# Redesigning a nanobody against a bacterial starvation-inducible DNA-binding protein

The starting design was a 124-residue nanobody set against helices of a bacterial starvation-inducible DNA-binding protein. Nothing was assayed: every structure and every effect on binding here is a model's prediction.

Target sequence: MLDNTNRLCVDAIARALADTHMLYMKAHNFHWNVEGPQFQALHAMFEEQYTDLAEASDELAERIRALGAYAPGTSAEFAKLATVRETEGRLSATEMLSETVKDYETVAETLRAGIAQADDAGDDVTAGMLTDRLEWHDKAAWMMRAMLA

Starting nanobody: QVQLQESGGGLVQAGGSLRLSCAASGRTFSDRAMGWFRQAPGKEREFVAAVRKISGITYYADSVKGRFTISRDNAKNTVFLQMNSLKPEDTAVYYCAGIKFAPFLSLPLGWDYWGKGTQVTVSS

Co-folded model of the target and the binder:
């Protein structure tokens, strides 16, 4: 049985994992479906992003395991935990970028909450992992905002 | 205190080969990918190749696909660029780079660590 400190950290990581997986699926979708004059750049960008998001999912899930808990791993579990919503409808390239920026800002809030929890628990490893993800999402959002300007 | 140190540059005849190496050192070095950029005089620094640390997935600029091969040794934090079938247009300073977090591998703007560069000159 997990102690309360570890349980709260596991819950925080699980929310980050669920959001990260949802972003992975969305970036994959956008990679397949993007069209228009920015196709070459956006096709490559979404592939690079979903690749990083997949690697991040593995790291987050394995941290949950290291804390002695079972990682969520099904679509239903992720949908329940995630704050990122699935894409609805067919999006233009500009809409894909805008949605992704908004989603990355949403995940940044999930990550900030998880960092605060890990700090309260004295779990430096979890806090560091989530801080690294926050930096990634802030950098990605900034660069995509520049593309929308 | 992170240092990236390139080696293996030099003068080579067109059609020849060179192998570049770059070792990263420093206690705070942390990367998700390493790669190579190049810059010819009067031109912007351009992406050449990158390789991800964990998955090993590689990326290449169109101008070098099929001629260059990137690889890495994760235990040594070292990246290699095998350059075959070299052309005069490949003449440039080649920069090793490392990136902790980047949504865009092909743009130099987001890369965190840079070497000083090594000259590659391809004569006709």

Numbering runs sequentially along each chain rather than by an antibody scheme. The binder's CDR1 and CDR2 loops faced an acidic stretch of the target, from Glu48 to Glu59. CDR3 lay across the target's Trp136, Lys139 and several methionines. Each mutant was built on the best design so far, the incumbent, and compared with it.

1. The first change was Gly110 to Tyr in CDR3, where the glycine backbone hydrogen-bonded to the target's Lys139. For this mutant, predicted binding was worse. It could not be placed reliably on the target, perhaps because a bulky ring did not fit there.

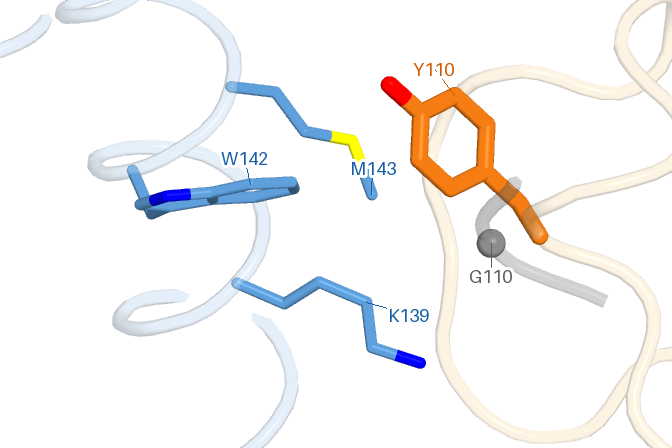
Gly110 to Tyr near target Lys139, Trp142 and Met143, with the old residue gray, the new orange and the target's blue. These views use one predicted model apiece and draw its polar contacts as dashes; the description keeps to bonds found in a majority of the models.

2. Arg32 to Tyr came with Leu109 to Tyr. The CDR1 arginine had formed salt bridges with target Asp52, Glu55 and Glu59, while the CDR3 leucine rested on target Trp142. With both introduced, the nanobody became a far weaker predicted binder. Its placement was uncertain, and lost charge pairing was one plausible cause.

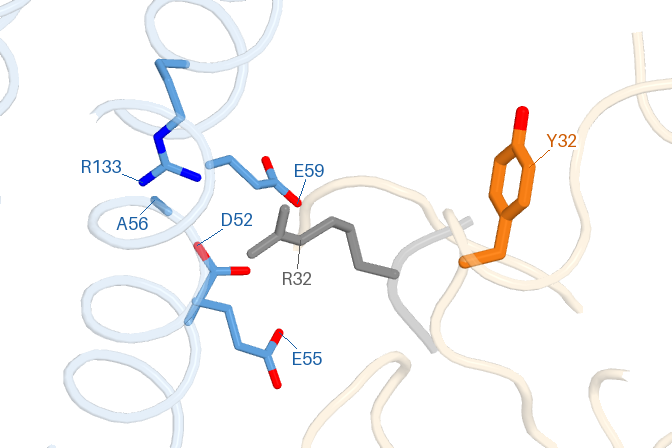
Arg32 to Tyr near target Asp52, Glu55, Glu59 and Arg133.

3. Tyr59 to Asn and Asp112 to Ser replaced a CDR2 ring lying against target Glu48 and a CDR3 acid paired with target Lys139. This sequence was predicted to bind far more loosely. No dependable structure emerged, but the shorter, neutral side chains may have given up both contacts.

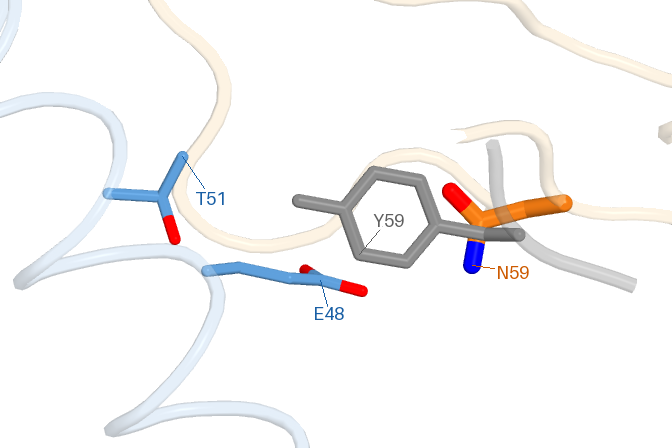
Tyr59 to Asn near target Glu48 and Thr51.

4. Leu107 to Ile and Leu109 to Lys altered CDR3 residues that grazed target Met143 and leaned on target Trp142, respectively. In silico, affinity declined steeply relative to the incumbent. The new contacts were unresolved, though lysine may be a poor substitute in a greasy contact.

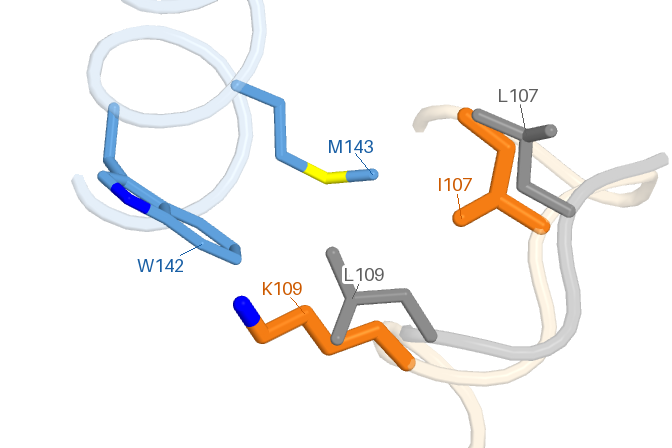
Leu107 to Ile and Leu109 to Lys near target Trp142 and Met143.

5. Ser55 to Asn was paired with Leu109 to Phe. The CDR2 serine had hydrogen-bonded to target Glu55 through backbone and side chain, and the leucine had touched target Trp142. For this mutant, modelled binding was far worse, with no clear binding arrangement. Either larger side chain might have crowded the interface.

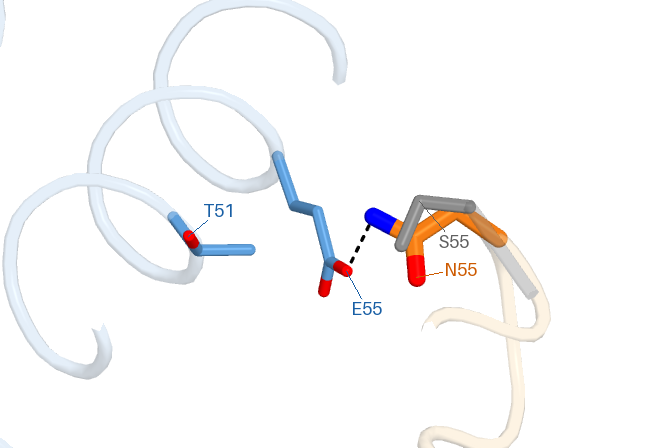
Ser55 to Asn near target Thr51 and Glu55.

6. Pro103 to Thr changed a CDR3 residue nestled among target Gln49, Trp136, Lys139, Ala140 and Met143. Once it was introduced, the nanobody became a tighter predicted binder and the new incumbent. Threonine kept only the Ala140 contact, but the binder's Phe104 gained a backbone hydrogen bond to target Glu48. Removing proline's rigid ring may have let the loop settle.

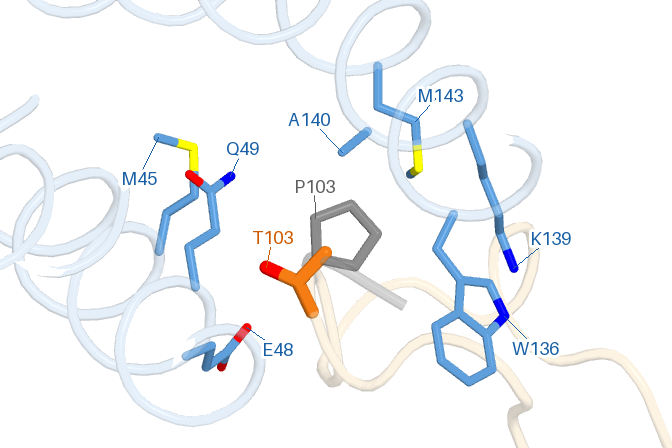
Pro103 to Thr near target Glu48, Gln49, Trp136 and Ala140.

7. Lys100 to Arg and Leu107 to Val replaced CDR3 residues that only brushed target Glu135 and Met143. This sequence was predicted to bind more tightly, and both changes were kept. Arg100 formed a salt bridge with that glutamate, Val107 settled against the methionine, and the binder's Thr103 met target Trp136. Either change could have supplied the gain.

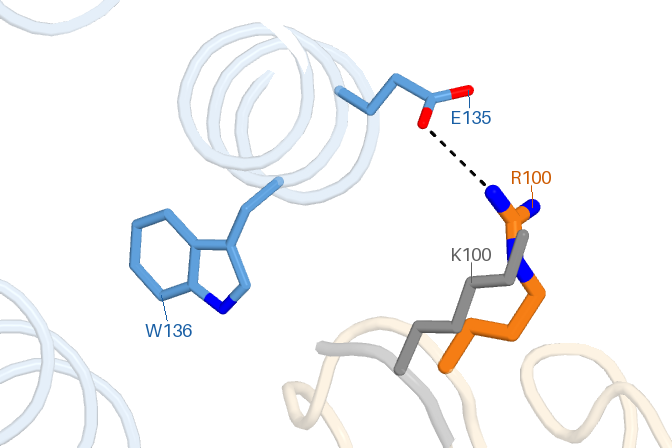
Lys100 to Arg near target Glu135 and Trp136.

8. Tyr59 to Arg and Leu105 to Tyr changed two residues resting on target Glu48. Computed affinity fell far below the incumbent's. Arg59 made salt bridges with target Glu47 and Glu48, and Tyr105 kept the leucine's contacts, but the binder's Arg52 and Phe101 each lost a hydrogen bond. Those losses may have outweighed the new charge pairs.

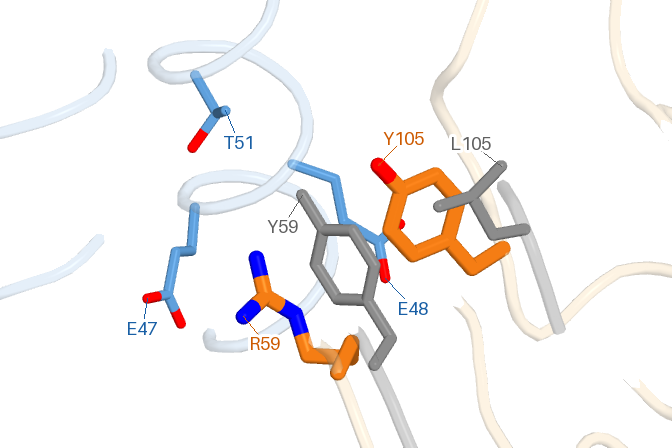
Tyr59 to Arg and Leu105 to Tyr near target Glu47, Glu48 and Thr51.

9. Arg32 to Gly came with Ala102 to Leu. The arginine had paired with target Glu59, and the CDR3 alanine's backbone had hydrogen-bonded to target Trp136. For this mutant, the interface was predicted to bind far worse. Without a trustworthy structure, lost charge and added bulk both remained suspects.

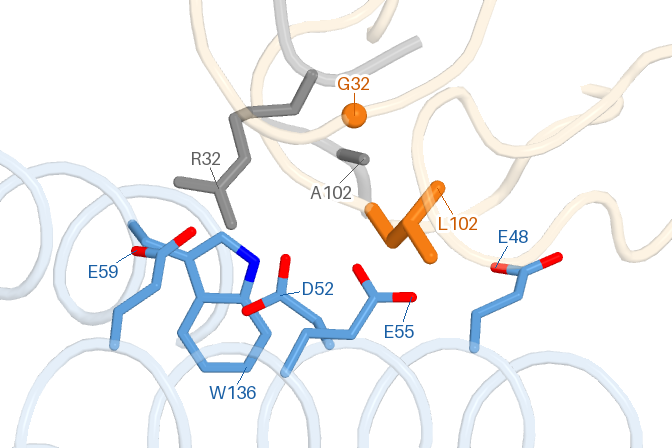
Arg32 to Gly and Ala102 to Leu near target Asp52, Glu59 and Trp136.

10. Ile54 to Val accompanied Phe101 to Val. The CDR2 isoleucine had skimmed target Glu55 and Glu59, while the CDR3 ring lay on target Asp132, Glu135 and Trp136. The predicted binder was neither clearly tighter nor weaker, so the incumbent stayed. Val54 made no lasting contact, and Val101 touched target Glu135, Trp136 and Lys139, suggesting the ring was dispensable.

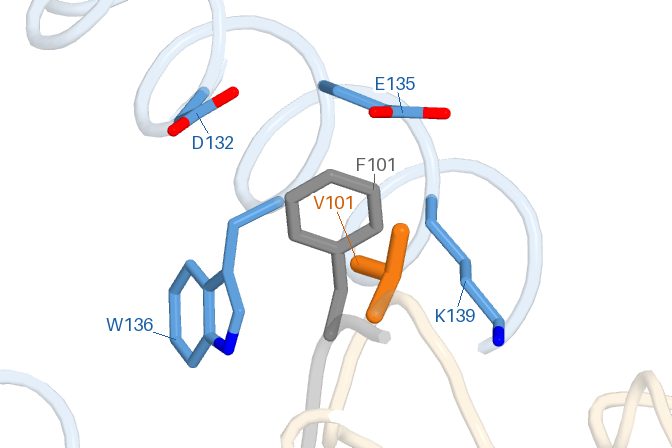
Phe101 to Val near target Asp132, Glu135, Trp136 and Lys139.

11. Arg52 to Lys was combined with Thr103 to Arg. The CDR2 arginine had bridged target Asp52 and Glu55, and the threonine sat against target Trp136, Lys139 and Ala140. This sequence was predicted to bind much more loosely and found no convincing position. Arginine may have overfilled the space at 103, or lysine fallen short at 52.

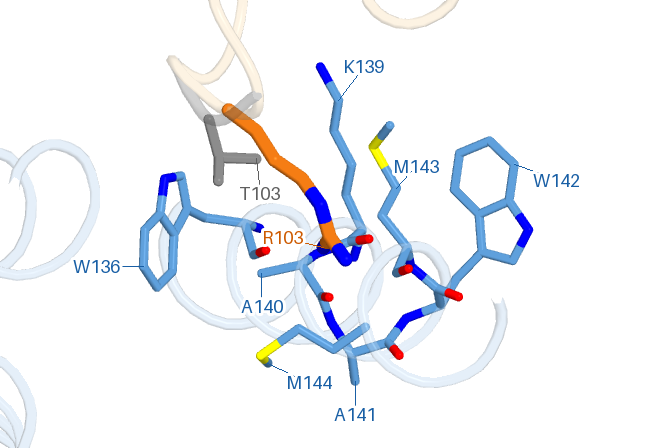
Thr103 to Arg, laid onto the earlier design's pose, near target Trp136, Lys139, Ala140 and Met143.

12. Ile54 to Arg came with Phe101 to Val, again replacing a light touch on target Glu55 and Glu59 and a ring against target Asp132, Glu135 and Trp136. In silico, affinity improved, and this became the incumbent. Arg54 formed salt bridges with target Asp58, Glu59 and Glu62. Mutant 10 differed only at position 54, so arginine reaching this acidic patch likely explained the gain.

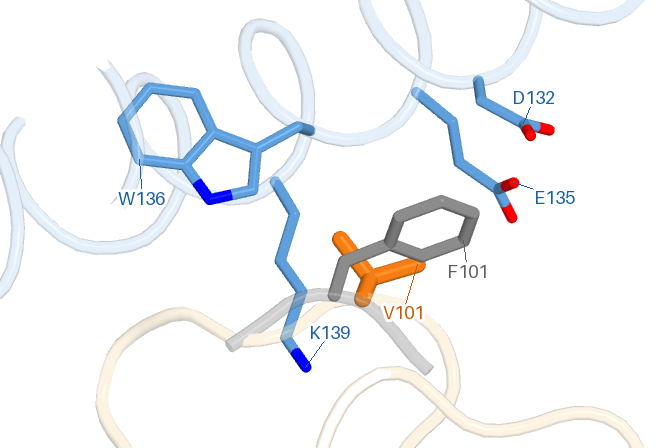
Phe101 to Val beside target Asp132, Glu135, Trp136 and Lys139.

13. Arg54 to Asn changed only the residue paired with target Asp58, Glu59 and Glu62. For this mutant, predicted binding was worse. Asparagine managed just a hydrogen bond to target Glu59, supporting the idea that reach and positive charge mattered here.

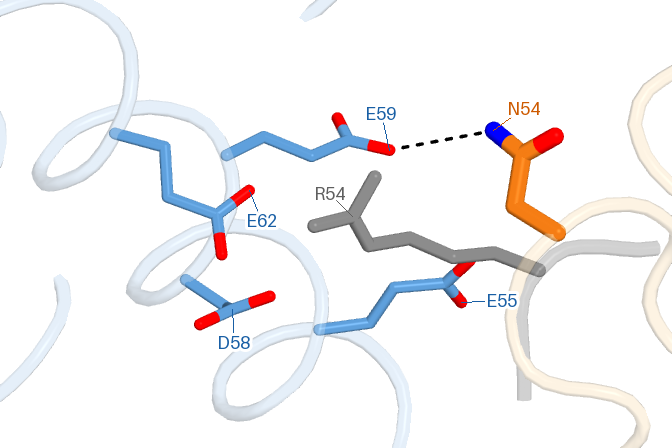
Arg54 to Asn near target Glu55, Asp58, Glu59 and Glu62.

14. Arg32 to Lys was joined by Ser106 to Asp. The arginine had by now bridged target Glu59 and Asp132, and the CDR3 serine grazed target Glu48. With both introduced, the nanobody became a much weaker predicted binder of uncertain placement. Aspartate may have been repelled by the nearby glutamate, or lysine may have lacked arginine's bonding geometry.

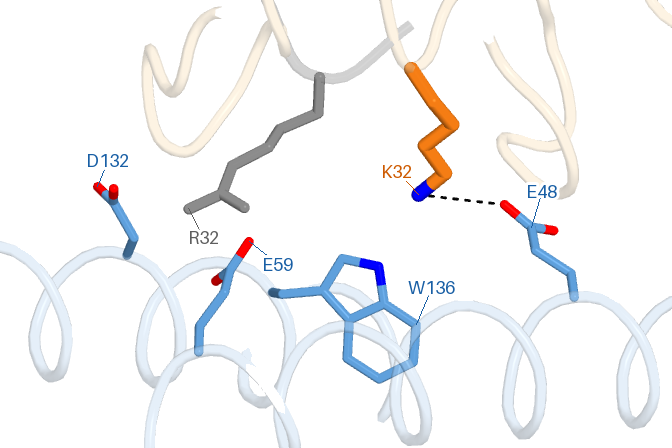
Arg32 to Lys near target Glu59, Asp132 and Trp136.

15. Arg32 to His and Ser55 to Tyr replaced the partner of target Glu59 and Asp132 and the serine hydrogen-bonded to target Glu55. This sequence was predicted to bind far more loosely. Its contacts could not be established, but histidine's largely neutral side chain or tyrosine's bulk could have been responsible.

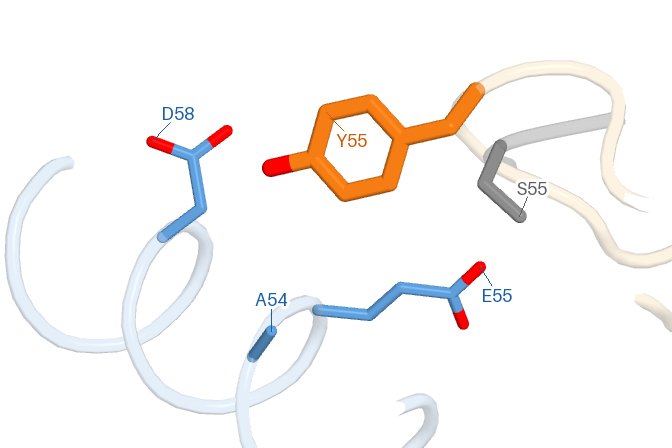
Ser55 to Tyr near target Ala54, Glu55 and Asp58.

16. Thr103 to Met came with Gly110 to Lys. The threonine had touched target Trp136, Lys139 and Ala140, and the glycine backbone had bonded to that lysine. Computed affinity dropped sharply. Met103 reached target Met45 and Gln49, and Lys110 met target Met143, but the backbone bond vanished, as did contacts from the binder's Ile57, Tyr59 and Asp62. The longer side chains may have shifted the nanobody.

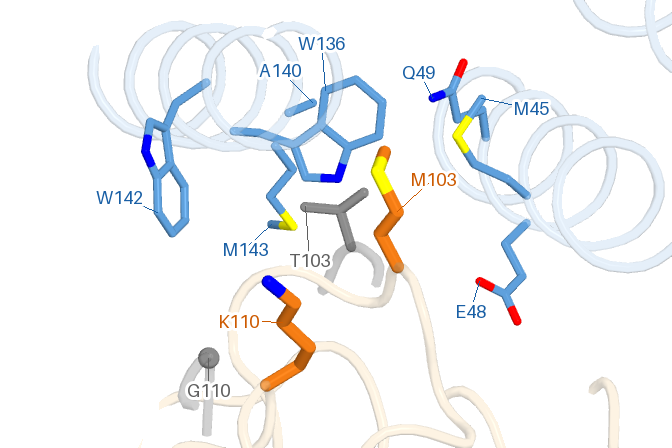
Thr103 to Met and Gly110 to Lys near target Met45, Gln49, Trp136 and Met143.

17. Ile57 to Thr and Gly110 to Ala changed a CDR2 residue resting on target Thr51 and the glycine bonded to target Lys139. For this mutant, predicted binding was better, and both changes were kept. Ala110 preserved the backbone bond and added contact with target Met143, while Thr57 hardly reached the target. The binder's Arg32 regained salt bridges with target Asp52 and Glu55, though its Val101 and Ala102 lost backbone bonds. Alanine's methyl may have filled a small gap, but was never tested alone.

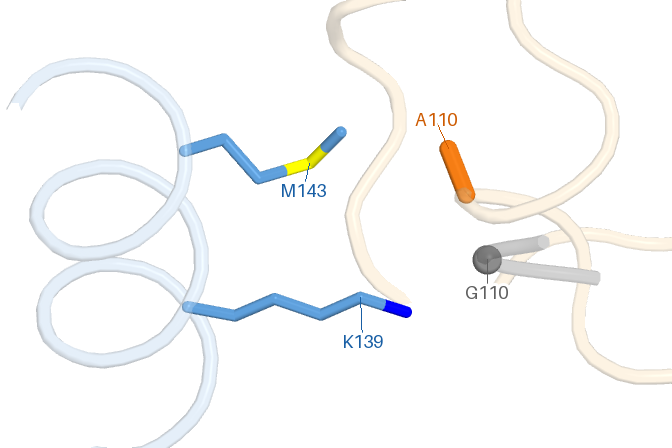
Gly110 to Ala near target Lys139 and Met143.

18. Arg52 to Lys was paired with Phe104 to Tyr. The arginine had held target Asp52, Glu55, Thr51 and the Glu48 backbone, while the CDR3 ring sat among target Met45, Met143, Met144 and Met147. With both introduced, the nanobody became a far weaker predicted binder. Lys52 kept only the salt bridges, and Tyr104 lost Met144. Lysine's more limited hydrogen bonding, or a hydroxyl in a greasy pocket, could explain the drop.

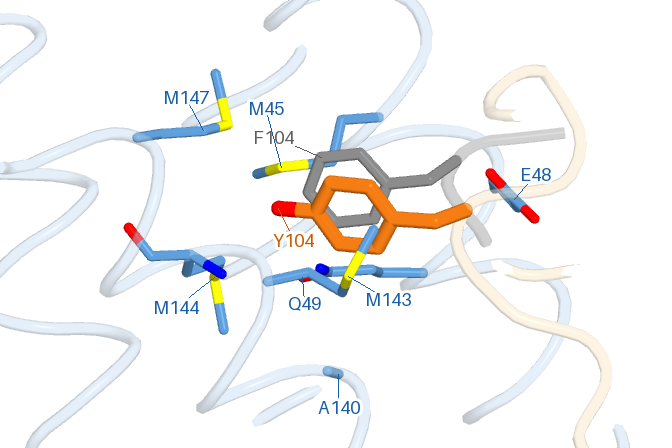
Phe104 to Tyr near target Met45, Met143, Met144 and Met147.

The best design overall was mutant 17, with a confidently modelled interface and far better predicted binding than the start. It carried Ile54 to Arg, Ile57 to Thr, Lys100 to Arg, Phe101 to Val, Pro103 to Thr, Leu107 to Val and Gly110 to Ala.

Final nanobody: QVQLQESGGGLVQAGGSLRLSCAASGRTFSDRAMGWFRQAPGKEREFVAAVRKRSGTTYYADSVKGRFTISRDNAKNTVFLQMNSLKPEDTAVYYCAGIRVATFLSVPLAWDYWGKGTQVTVSS

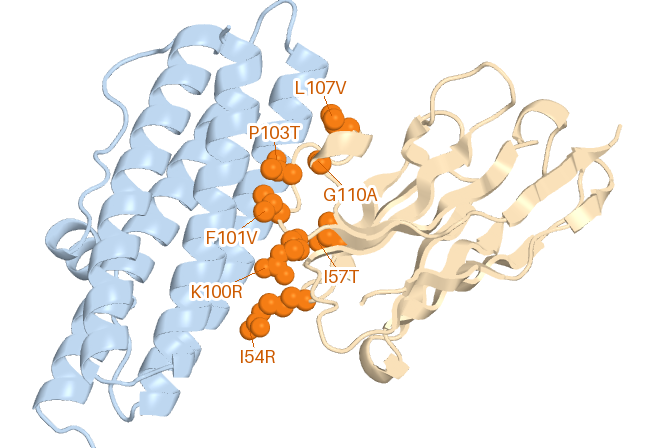
The final complex, with the target pale blue, the binder pale orange and side chains that differ from the start as orange spheres.

Against this target, the predictions favored long, positive side chains facing the acidic patches. The binder's Arg32, Arg52 and Arg54 covered target Asp52 through Glu62, and its Arg100 paired with target Asp132 and Glu135. The evidence was cleanest at position 54. Extra salt bridges were no guarantee, as the mutant carrying Arg59 showed.

In CDR3, the predictions favored Phe104 in the target's methionine pocket and compact residues nearby: threonine at 103, valine at 107 and alanine at 110, with valine sufficient at 101. They disfavored mutants with long or bulky residues at binder positions 55, 102, 103 or 110, an acid at 106, or replacements for the binder's Arg32, Arg52, Tyr59, Phe104, Leu109 or Asp112. Most of those changes came in pairs, so each is a reason for caution rather than a verdict on one residue.